Our starting design is a 63-residue minibinder with three helices, set against holo-[acyl-carrier-protein] synthase from Aphanomyces, possibly a single domain of the enzyme.

The target sequence is MPTNEATDTTPSTAGATSSHQWYINIESWTPHPDEWKSILNLLPVEEQKEVMRFHFQKDQKFALCSRLFQRKVVVDAFHVPFESVAITRNDHGKPSWTACPVPTWNYNVSHHGAICAIASQGDRRIGIDVVRVDMPRESVAEFFSCFELQFGPREWVYIRAAVAPADQVERFYLLWSLKEAYTKAIGVGIVIDLQRQQFEIVDGVVSLFVDDQKADAWHFVITRLDASHYVTIAAEGGMMPVSWTRLQAADLAPKRE

The binder starts as MRFKFKNKEERRREVRKAARVLLNGGWSALKFILSYLGVSEYDPLFDEIYQIIVEVYEEMEKE

Backbone model:
């Protein structure tokens, strides 16, 4: 029986222990229309439509970069053809590679401000969240009021204990980012009552409490990527080394060999 | 905090209200609006909700 070698590529599992921490600044990327079309055409037609449904070009760039990052980590880890990578999403929207032969290998994407990021890990669940710390145009207090039920009382004490409004806003974004990264790592979608996950940051050390019980099975790392952006990793199990690497737009396309 | 909307009119009203407050942080606040509403880009209602948020943003930019 002849095999169809063009469609029967068995993924290598040698890269299953590899990890990735990549980010790109899309604000500095201003593709010529021909470049844009060329890169967009790397995606299946249905995904091209999903990218182009966004009203603003900035959001289209984020959507494209995210989809390319997902393929890039799969190809780098498993050495499969770029065009063979098919992405699915669970009931809560978390993406995964449909053909992944290693049950513990996973990745997570995030974007905010000017940064799009991806992380992958082969031996434990991870989630990431990117935030840009932006001052509200109007009252900080009014901005915070929209999120009163999103944080617990101890978290609000931590936020409001900062003297300068800019420092309060930074604390708000860091706590938000921790909650987002954790929620994405567990893969259950958005929790109706986010007060159940309460974080503590003491001298740079992050502790998580779920329903007032310390959750020692998870570790968190917050990394400053530039003057205004942070990325948070939520990792199951032990401490996760930080290795964030900035990529350029040219790195998004697969290399010719 | 997830929203469950009774009808299309209520959905539009609640989305507009949240967007008017949160977009004071600029367009990057889209992330927070979607999270506040409990809506992912793969939600069947995403296109409608996203368009409402775009409308509010453009109105605020003209003010």
């Amino acid at each position: 029986m002849p095999t169809n070698e063009a469609t029967d590529t068995t993924p290598s599992t040698a890269g299953a222990t590899s990890s990735h921490q990549w980010y790109i600044n899309i604000e500095s990327w201003t593709p010529h229309p021909d470049e844009w079309k060329s890169i967009l055409n790397l995606l299946p037609v249905e995904e091209q439509k999903e990218v182009m449904r966004f009203h603003f070009q900035k959001d289209q760039k984020f959507a494209l970069c995210s989809r390319l990052f997902q393929r890039k980590v799969v190809v780098d880890a498993f050495h499969v053809p770029f065009e063979s990578v098919a992405i699915t999403r669970n009931d809560h929207g978390k993406p995964s590679w449909t053909a992944c032969p290693v049950p513990t290998w996973n990745y997570n994407v995030s974007h905010h401000g000017a940064i799009c990021a991806i992380a992958s890990q082969g031996d434990r669940r991870i989630g990431i969240d990117v935030v840009r710390v932006d001052m509200p145009r109007e009252s900080v207090a009014e901005f915070f009021s929209c999120f009163e039920l999103q944080f617990g009382p101890r978290e609000w004490v931590y936020i409001r204990a900062a003297v300068a409004p800019a420092d309060q806003v930074e604390r708000f974004y860091l706590l938000w980012s921790l909650k987002e990264a954790y929620t994405k790592a567990i893969g259950v979608g958005i929790v109706i009552d986010l007060q159940r996950q309460q974080f503590e940051i003491v001298d740079g050390v992050v502790s998580l409490f779920v329903d007032d019980q310390k959750a020692d099975a998870w570790h968190f790392v917050i990394t400053r990527l530039d003057a205004s952006h942070y990325v948070t990793i939520a990792a199951e199990g032990g401490m996760m080394p930080v290795s964030w690497t900035r990529l350029q737009a040219a790195d998004l396309a697969p290399k010719r060999e | 905090m997830r929203f469950k909307f009774k009808n299309k009119e209520e959905r539009r009203r609640e989305v507009r209200k949240a967007a008017r407050v949160l977009l004071n942080g600029g367009w990057s606040a889209l992330k927070f609006i979607l999270s506040y509403l409990g809506v992912s880009e793969y939600d069947p209602l995403f296109d409608e909700i996203y368009q409402i948020i775009v409308e509010v943003y453009e109105e605020m930019e003209k003010e």

Helix 1 rests on the target's F143, C146 and F147. Helix 2 places the binder's F32 among the target's aromatic rings and its K31 against the target's D129, while helix 3 runs along target residues R53 to F56. The structures here, and the effect of every substitution, come from a prediction model rather than from measurement.

The first mutant combines F32G, Y42H and E61H. F32 lies against the target's H112, F147, Y173 and W176, Y42 hydrogen-bonds to its R67 and R89, and E61 forms a salt bridge with its R137. Computed binding goes down. Glycine leaves the aromatic pocket nearly empty, H42 keeps only the target's R89, and H61 has no steady partner. The vacated pocket is a plausible cause, though the three changes cannot be separated.

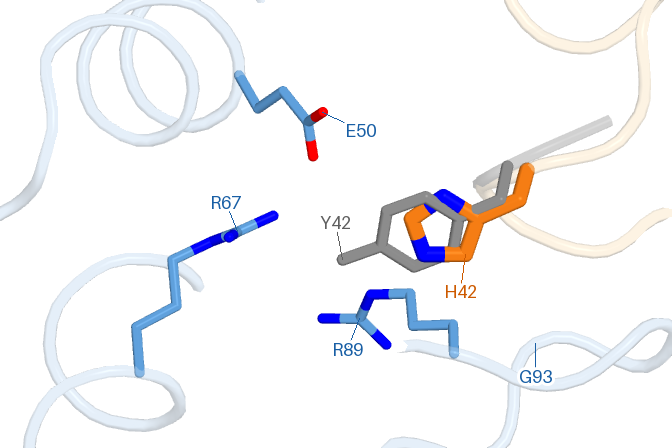
Y42H near the target's E50, R67, R89 and G93, with the old side chain gray, the new one orange and target residues blue. Each close-up shows one of several predicted models, with close polar atoms joined by dashes; the text follows the consensus of the predictions, so the two can differ.

Next come N24Y, F46W and E61Y. N24 makes a backbone-to-backbone hydrogen bond with the target's R137, E61 pairs with that same arginine, and F46 leans on the target's F54. Again, computed binding falls. W46 keeps its partner, but the two tyrosines merely rest on the target's E138 and R137. Extra ring surface may be a poor trade for polar bonds along this charged loop.

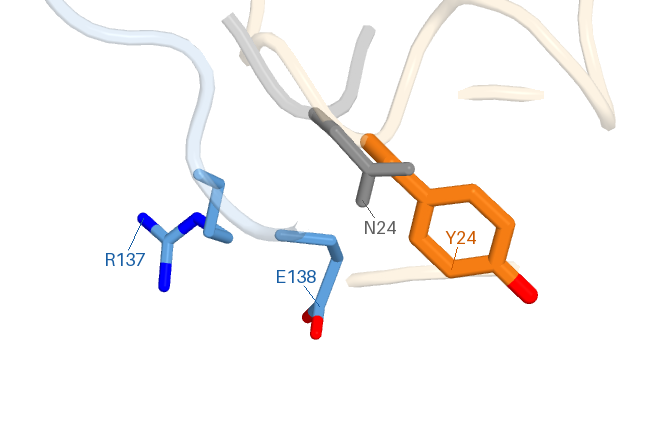
N24Y beside the target's R137 and E138.

Now take F46Y, Y57L and E58S, all in helix 3, where the original residues meet the target's F54, F56 and H55 respectively. Computed binding drops sharply. Y46 and L57 retain their neighbors, but S58 loses its hydrogen bond, and the binder's W27 lets go of the target's D59. Shorter side chains may loosen this edge, although no single culprit stands out.

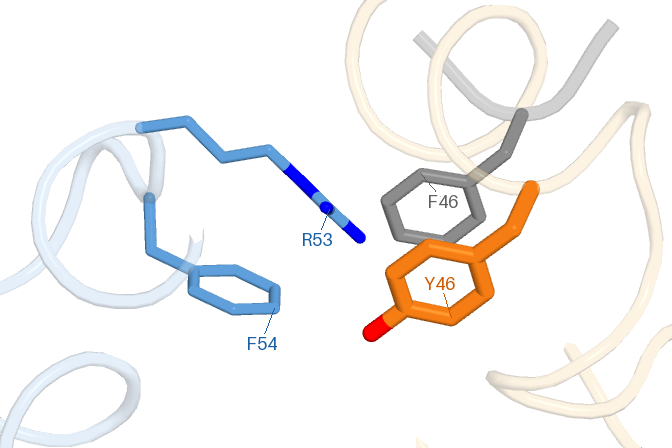
F46Y with the target's R53 and F54.

N24Y returns, together with G26T and E41V. N24 has its backbone bond to the target's R137, which G26 only grazes, and E41 lightly brushes the target's R53, F54 and R67. The result is a large fall in computed binding. The binder shifts, and T26 takes over contact with the target's F56 from W27. A branched residue replacing a flexible glycine may have reshaped the loop.

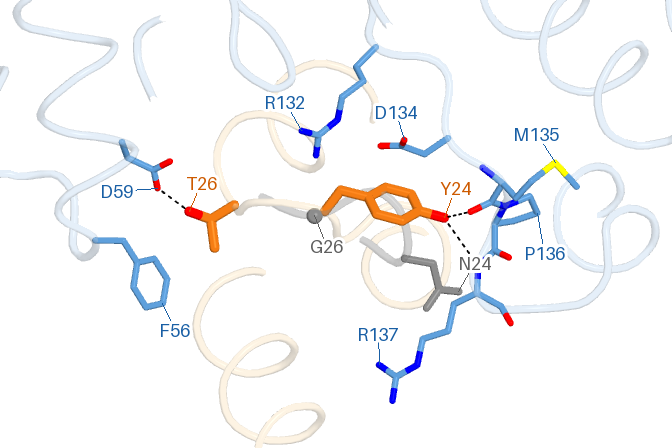
N24Y and G26T, with the old binder laid onto the new pose, near the target's F56, D59 and D134 to R137.

The next mutant adds two methyl groups, G25A and S28T. G25 skims the target's D134, P136 and R137, while S28 hydrogen-bonds to its H112 and D134. Computed binding goes down a long way. A25 reaches the target's F143, but the binder's L22 loses that ring, and T28 finds no steady contact. In this setting, the loop seems to surrender its bonds without replacing them.

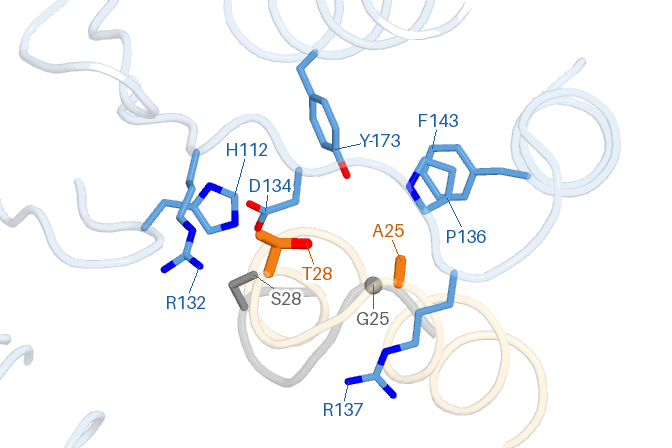
S28T and G25A among the target's H112, R132, D134, P136, R137, F143 and Y173.

Then we have L22Y, W27F and Y50N. L22 sits on the target's F143, C146 and F147, and W27 on its F56 and D59. Y50 covers the target's F54 and H55, hydrogen-bonding to the H55 backbone and to D59. Computed binding falls steeply. The pose moves, taking Y22 to the target's F147 and W176 and F27 to its H112, while N50 bonds only to the target's R53 backbone. Disturbing three anchors together is probably too much.

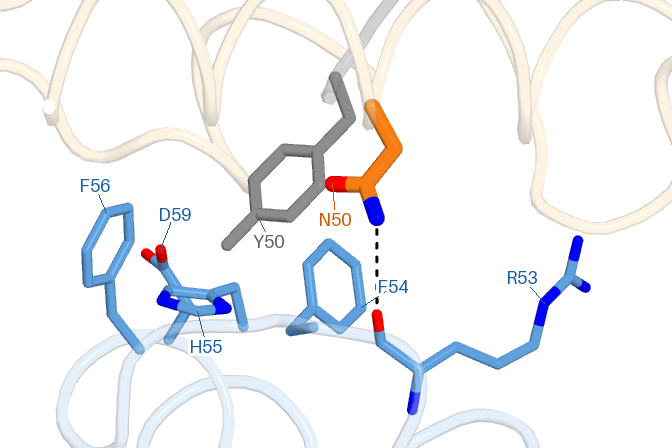
Y50N near the target's R53, F54, H55, F56 and D59.

Consider L30M, F32I and Y50L. L30 hardly meets the target's D59, whereas F32 fills the aromatic pocket and Y50 holds the patch around the target's H55. Down goes computed binding, by a wide margin. M30 remains marginal, I32 touches only the target's W176, and L50 has no stable contact. Leucine offers neither a ring nor a hydroxyl, which likely matters, though the pocket loses packing too.

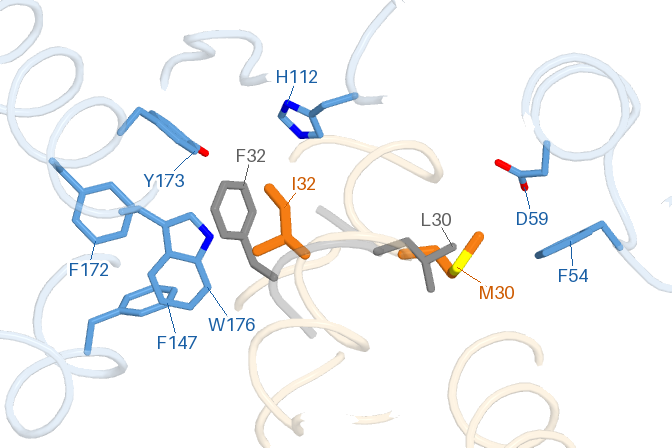
F32I and L30M with the target's F54, D59, H112, F147, F172, Y173 and W176.

D47L and E58I replace two acids, one salt-bridged to the target's R53 and the other hydrogen-bonded to its H55. Computed binding stays about the same. L47 lies against the target's R53 and F54, I58 barely reaches its H55, and the binder's Y50 gains contacts. Either these polar bonds contribute little or the new packing compensates. We keep the starting design.

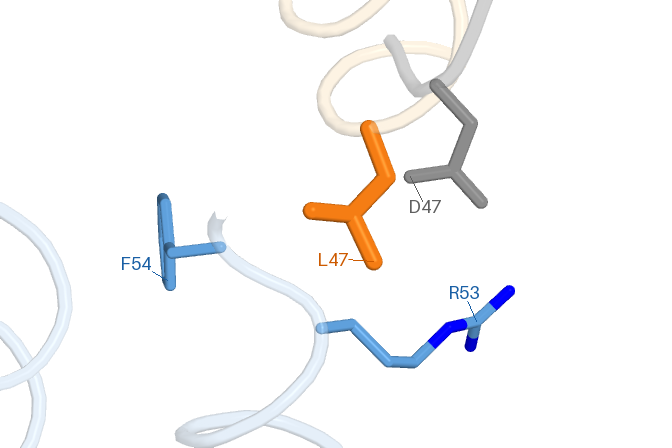
D47L beside the target's R53 and F54.

On to S35D, E41P and Y50F. S35 touches the target's W176 and hydrogen-bonds to its E180, E41 is peripheral, and Y50 bonds to the target's D59 and H55 backbone. This mutant brings a large drop in computed binding. P41 gains a backbone bond to the target's R53, but F50 keeps only its packing, and D35 puts negative charge near the target's D129 and E180. Repulsion and the missing hydroxyl are both reasonable explanations.

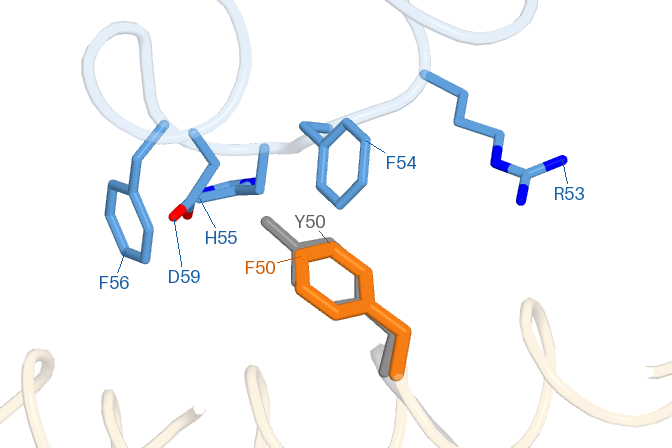
Y50F against the target's R53, F54, H55, F56 and D59.

F46Y appears again, with E58V and E61N. F46 touches the target's F54, and the glutamates bond to its H55 and R137. Computed binding decreases. Y46 adds contact with the target's R53, while V58 and N61 lose their partners. Since position 58 has already given up its bond without a net cost, suspicion leans toward the other two substitutions.

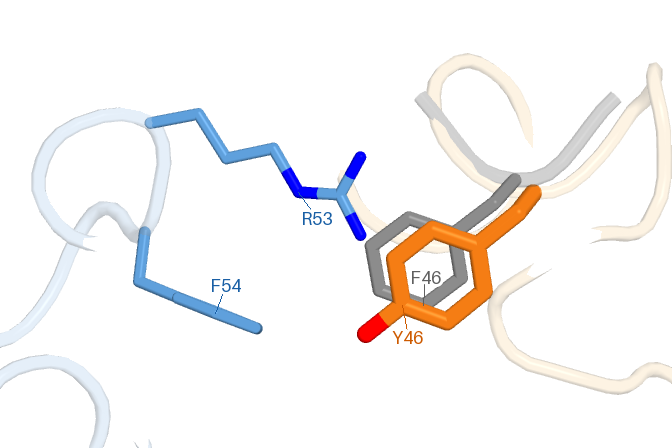
F46Y next to the target's R53 and F54.

Now we pair F32I with I33T. F32 occupies the pocket formed by the target's H112, F147, Y173 and W176, and I33 has no steady target contact. Computed binding goes up. I32 nestles against the target's F147, F172, Y173 and W176, and the binder's K31 gains hydrogen bonds to the target's S110 and H111 backbone. With L30 and Y50 intact, a compact hydrophobe may let helix 2 settle better. T33 makes no steady contact, but could help indirectly. Both substitutions carry forward into the best design so far.

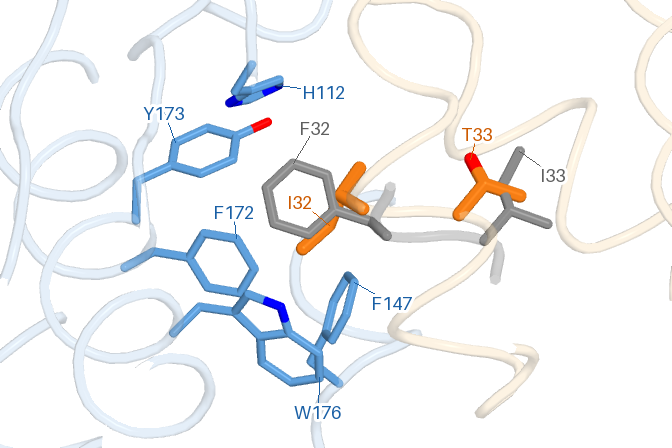
F32I and I33T by the target's H112, F147, F172, Y173 and W176.

On that background we try G25A, S28T and E61K. G25 grazes the target's D134 to R137, S28 hydrogen-bonds to its H112, R132 and D134, and E61 still pairs with its R137. Computed binding rises substantially. A25 meets the target's P136 and F143, and T28 now rests on its K58 and bonds to its D59. The binder's W27 moves into the aromatic pocket, and its R2 forms a salt bridge with the target's E180. K61 has no steady partner.

The same two methyl groups accompanied a large loss earlier, so the rearranged loop probably depends on the changes at 32 and 33, on K61, or on both. All three substitutions join the best design so far.

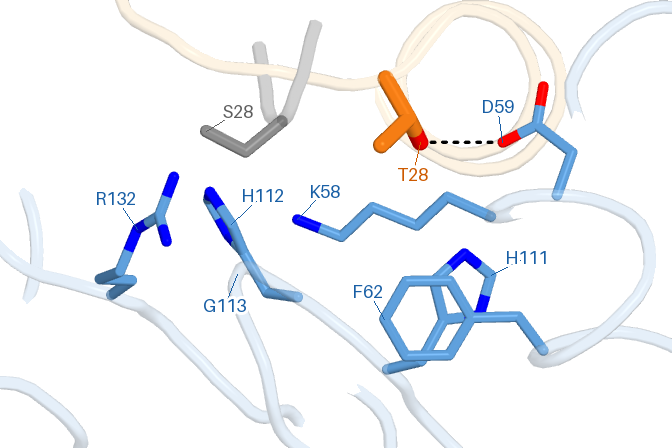
S28T near the target's K58, D59, F62, H111, H112 and R132.

From there we make R2Y, V21I and A29S. R2 has its salt bridge and touches the target's V191, V21 lies on the target's E142, F143 and C146, and A29 on its F56. Computed binding goes down heavily. The pose shifts, Y2 loses the charge pair, I21 leaves the target's E142, and S29 leaves its F56. Removing a charge and making a small nonpolar contact polar could each unsettle the arrangement.

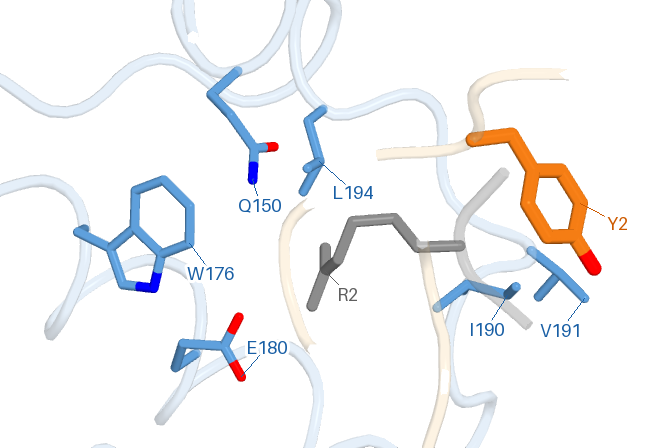
R2Y with the target's Q150, W176, E180, I190, V191 and L194.

Next are N24F, L30F and Y50E. N24 holds the target's R137 backbone, L30 now sits against the target's F54, D59 and H111, and Y50 bonds to its D59 and the backbone of H55 and F56. Computed binding plunges. No reliable placement emerges, so there are no new contacts to read. Crowding from two new rings, or an acid facing the target's D59, might be responsible.

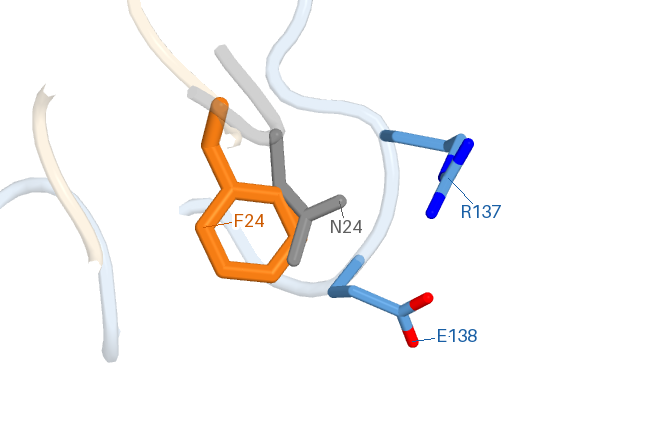
N24F, with the mutant laid onto the earlier design's pose, beside the target's R137 and E138.

Another mutant carries F3Y, Y42T and Y50W. F3 just brushes the target's Q150 and V191, Y42 leans on its R89, and Y50 has its three hydrogen bonds. We see computed binding decline. Y3 gains a bond to the target's Q150 and T42 keeps its contact, but W50 lies on the target's F54 and F56 with none of those three bonds. A larger ring apparently cannot stand in for tyrosine's hydroxyl.

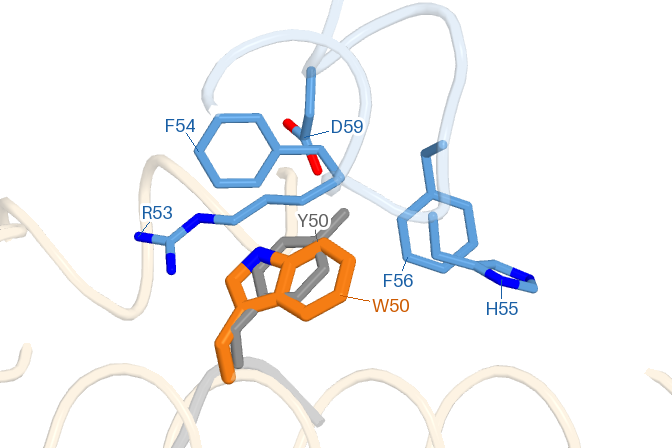
Y50W among the target's R53, F54, H55, F56 and D59.

Now V21K and N24A. V21 contacts the target's E142, F143 and C146, and N24 its R137 and E138. Computed binding holds roughly level. K21 stays on the target's C146 and bonds to its S145, while A24 preserves both of asparagine's contacts. That makes sense, as a backbone hydrogen bond needs no side-chain amide. Neither substitution is kept.

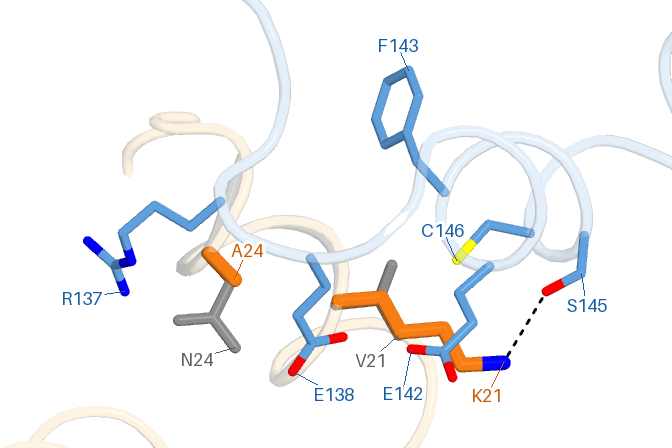
V21K and N24A near the target's R137, E138, E142, F143, S145 and C146.

The best design overall therefore carries G25A, S28T, F32I, I33T and E61K. Its modelled interface is confident, and its computed binding is far above the start's.

Its sequence is MRFKFKNKEERRREVRKAARVLLNAGWTALKITLSYLGVSEYDPLFDEIYQIIVEVYEEMKKE

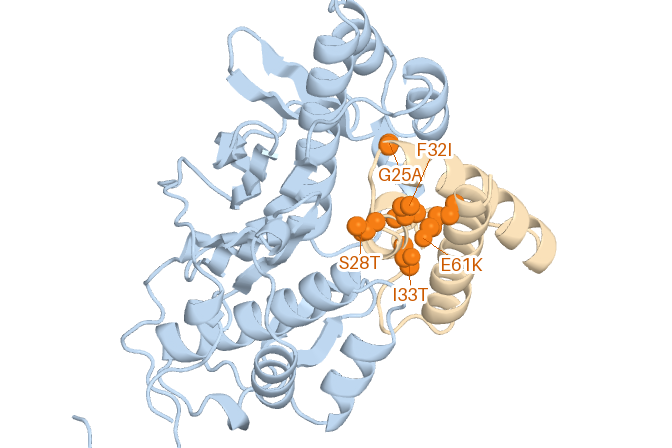
The final complex, with the target pale blue, the binder pale orange and the side chains that differ from the start as orange spheres.

So what does this target want? The predictions favor a hydrophobic side chain in the pocket lined by its H112, F147, Y173 and W176, finally supplied by the binder's W27. They favor small A25, T28 and A29 around that tryptophan, in the company of I32 and T33, with L22 and L30 packing on either side. They also favor tyrosine at binder position 50, offering a ring to the target's F54 and H55 and a hydroxyl to its D59. Every mutant replacing it fares worse, though always with other substitutions present.

The binder's positive K31 and R2 suit the target's acidic D129 and E180, while the binder's salt bridges from positions 47 and 61 look dispensable. The predictions argue against rings at binder position 24, acids at 35 or 50, and assuming that a loop substitution will behave the same way once its neighbors change.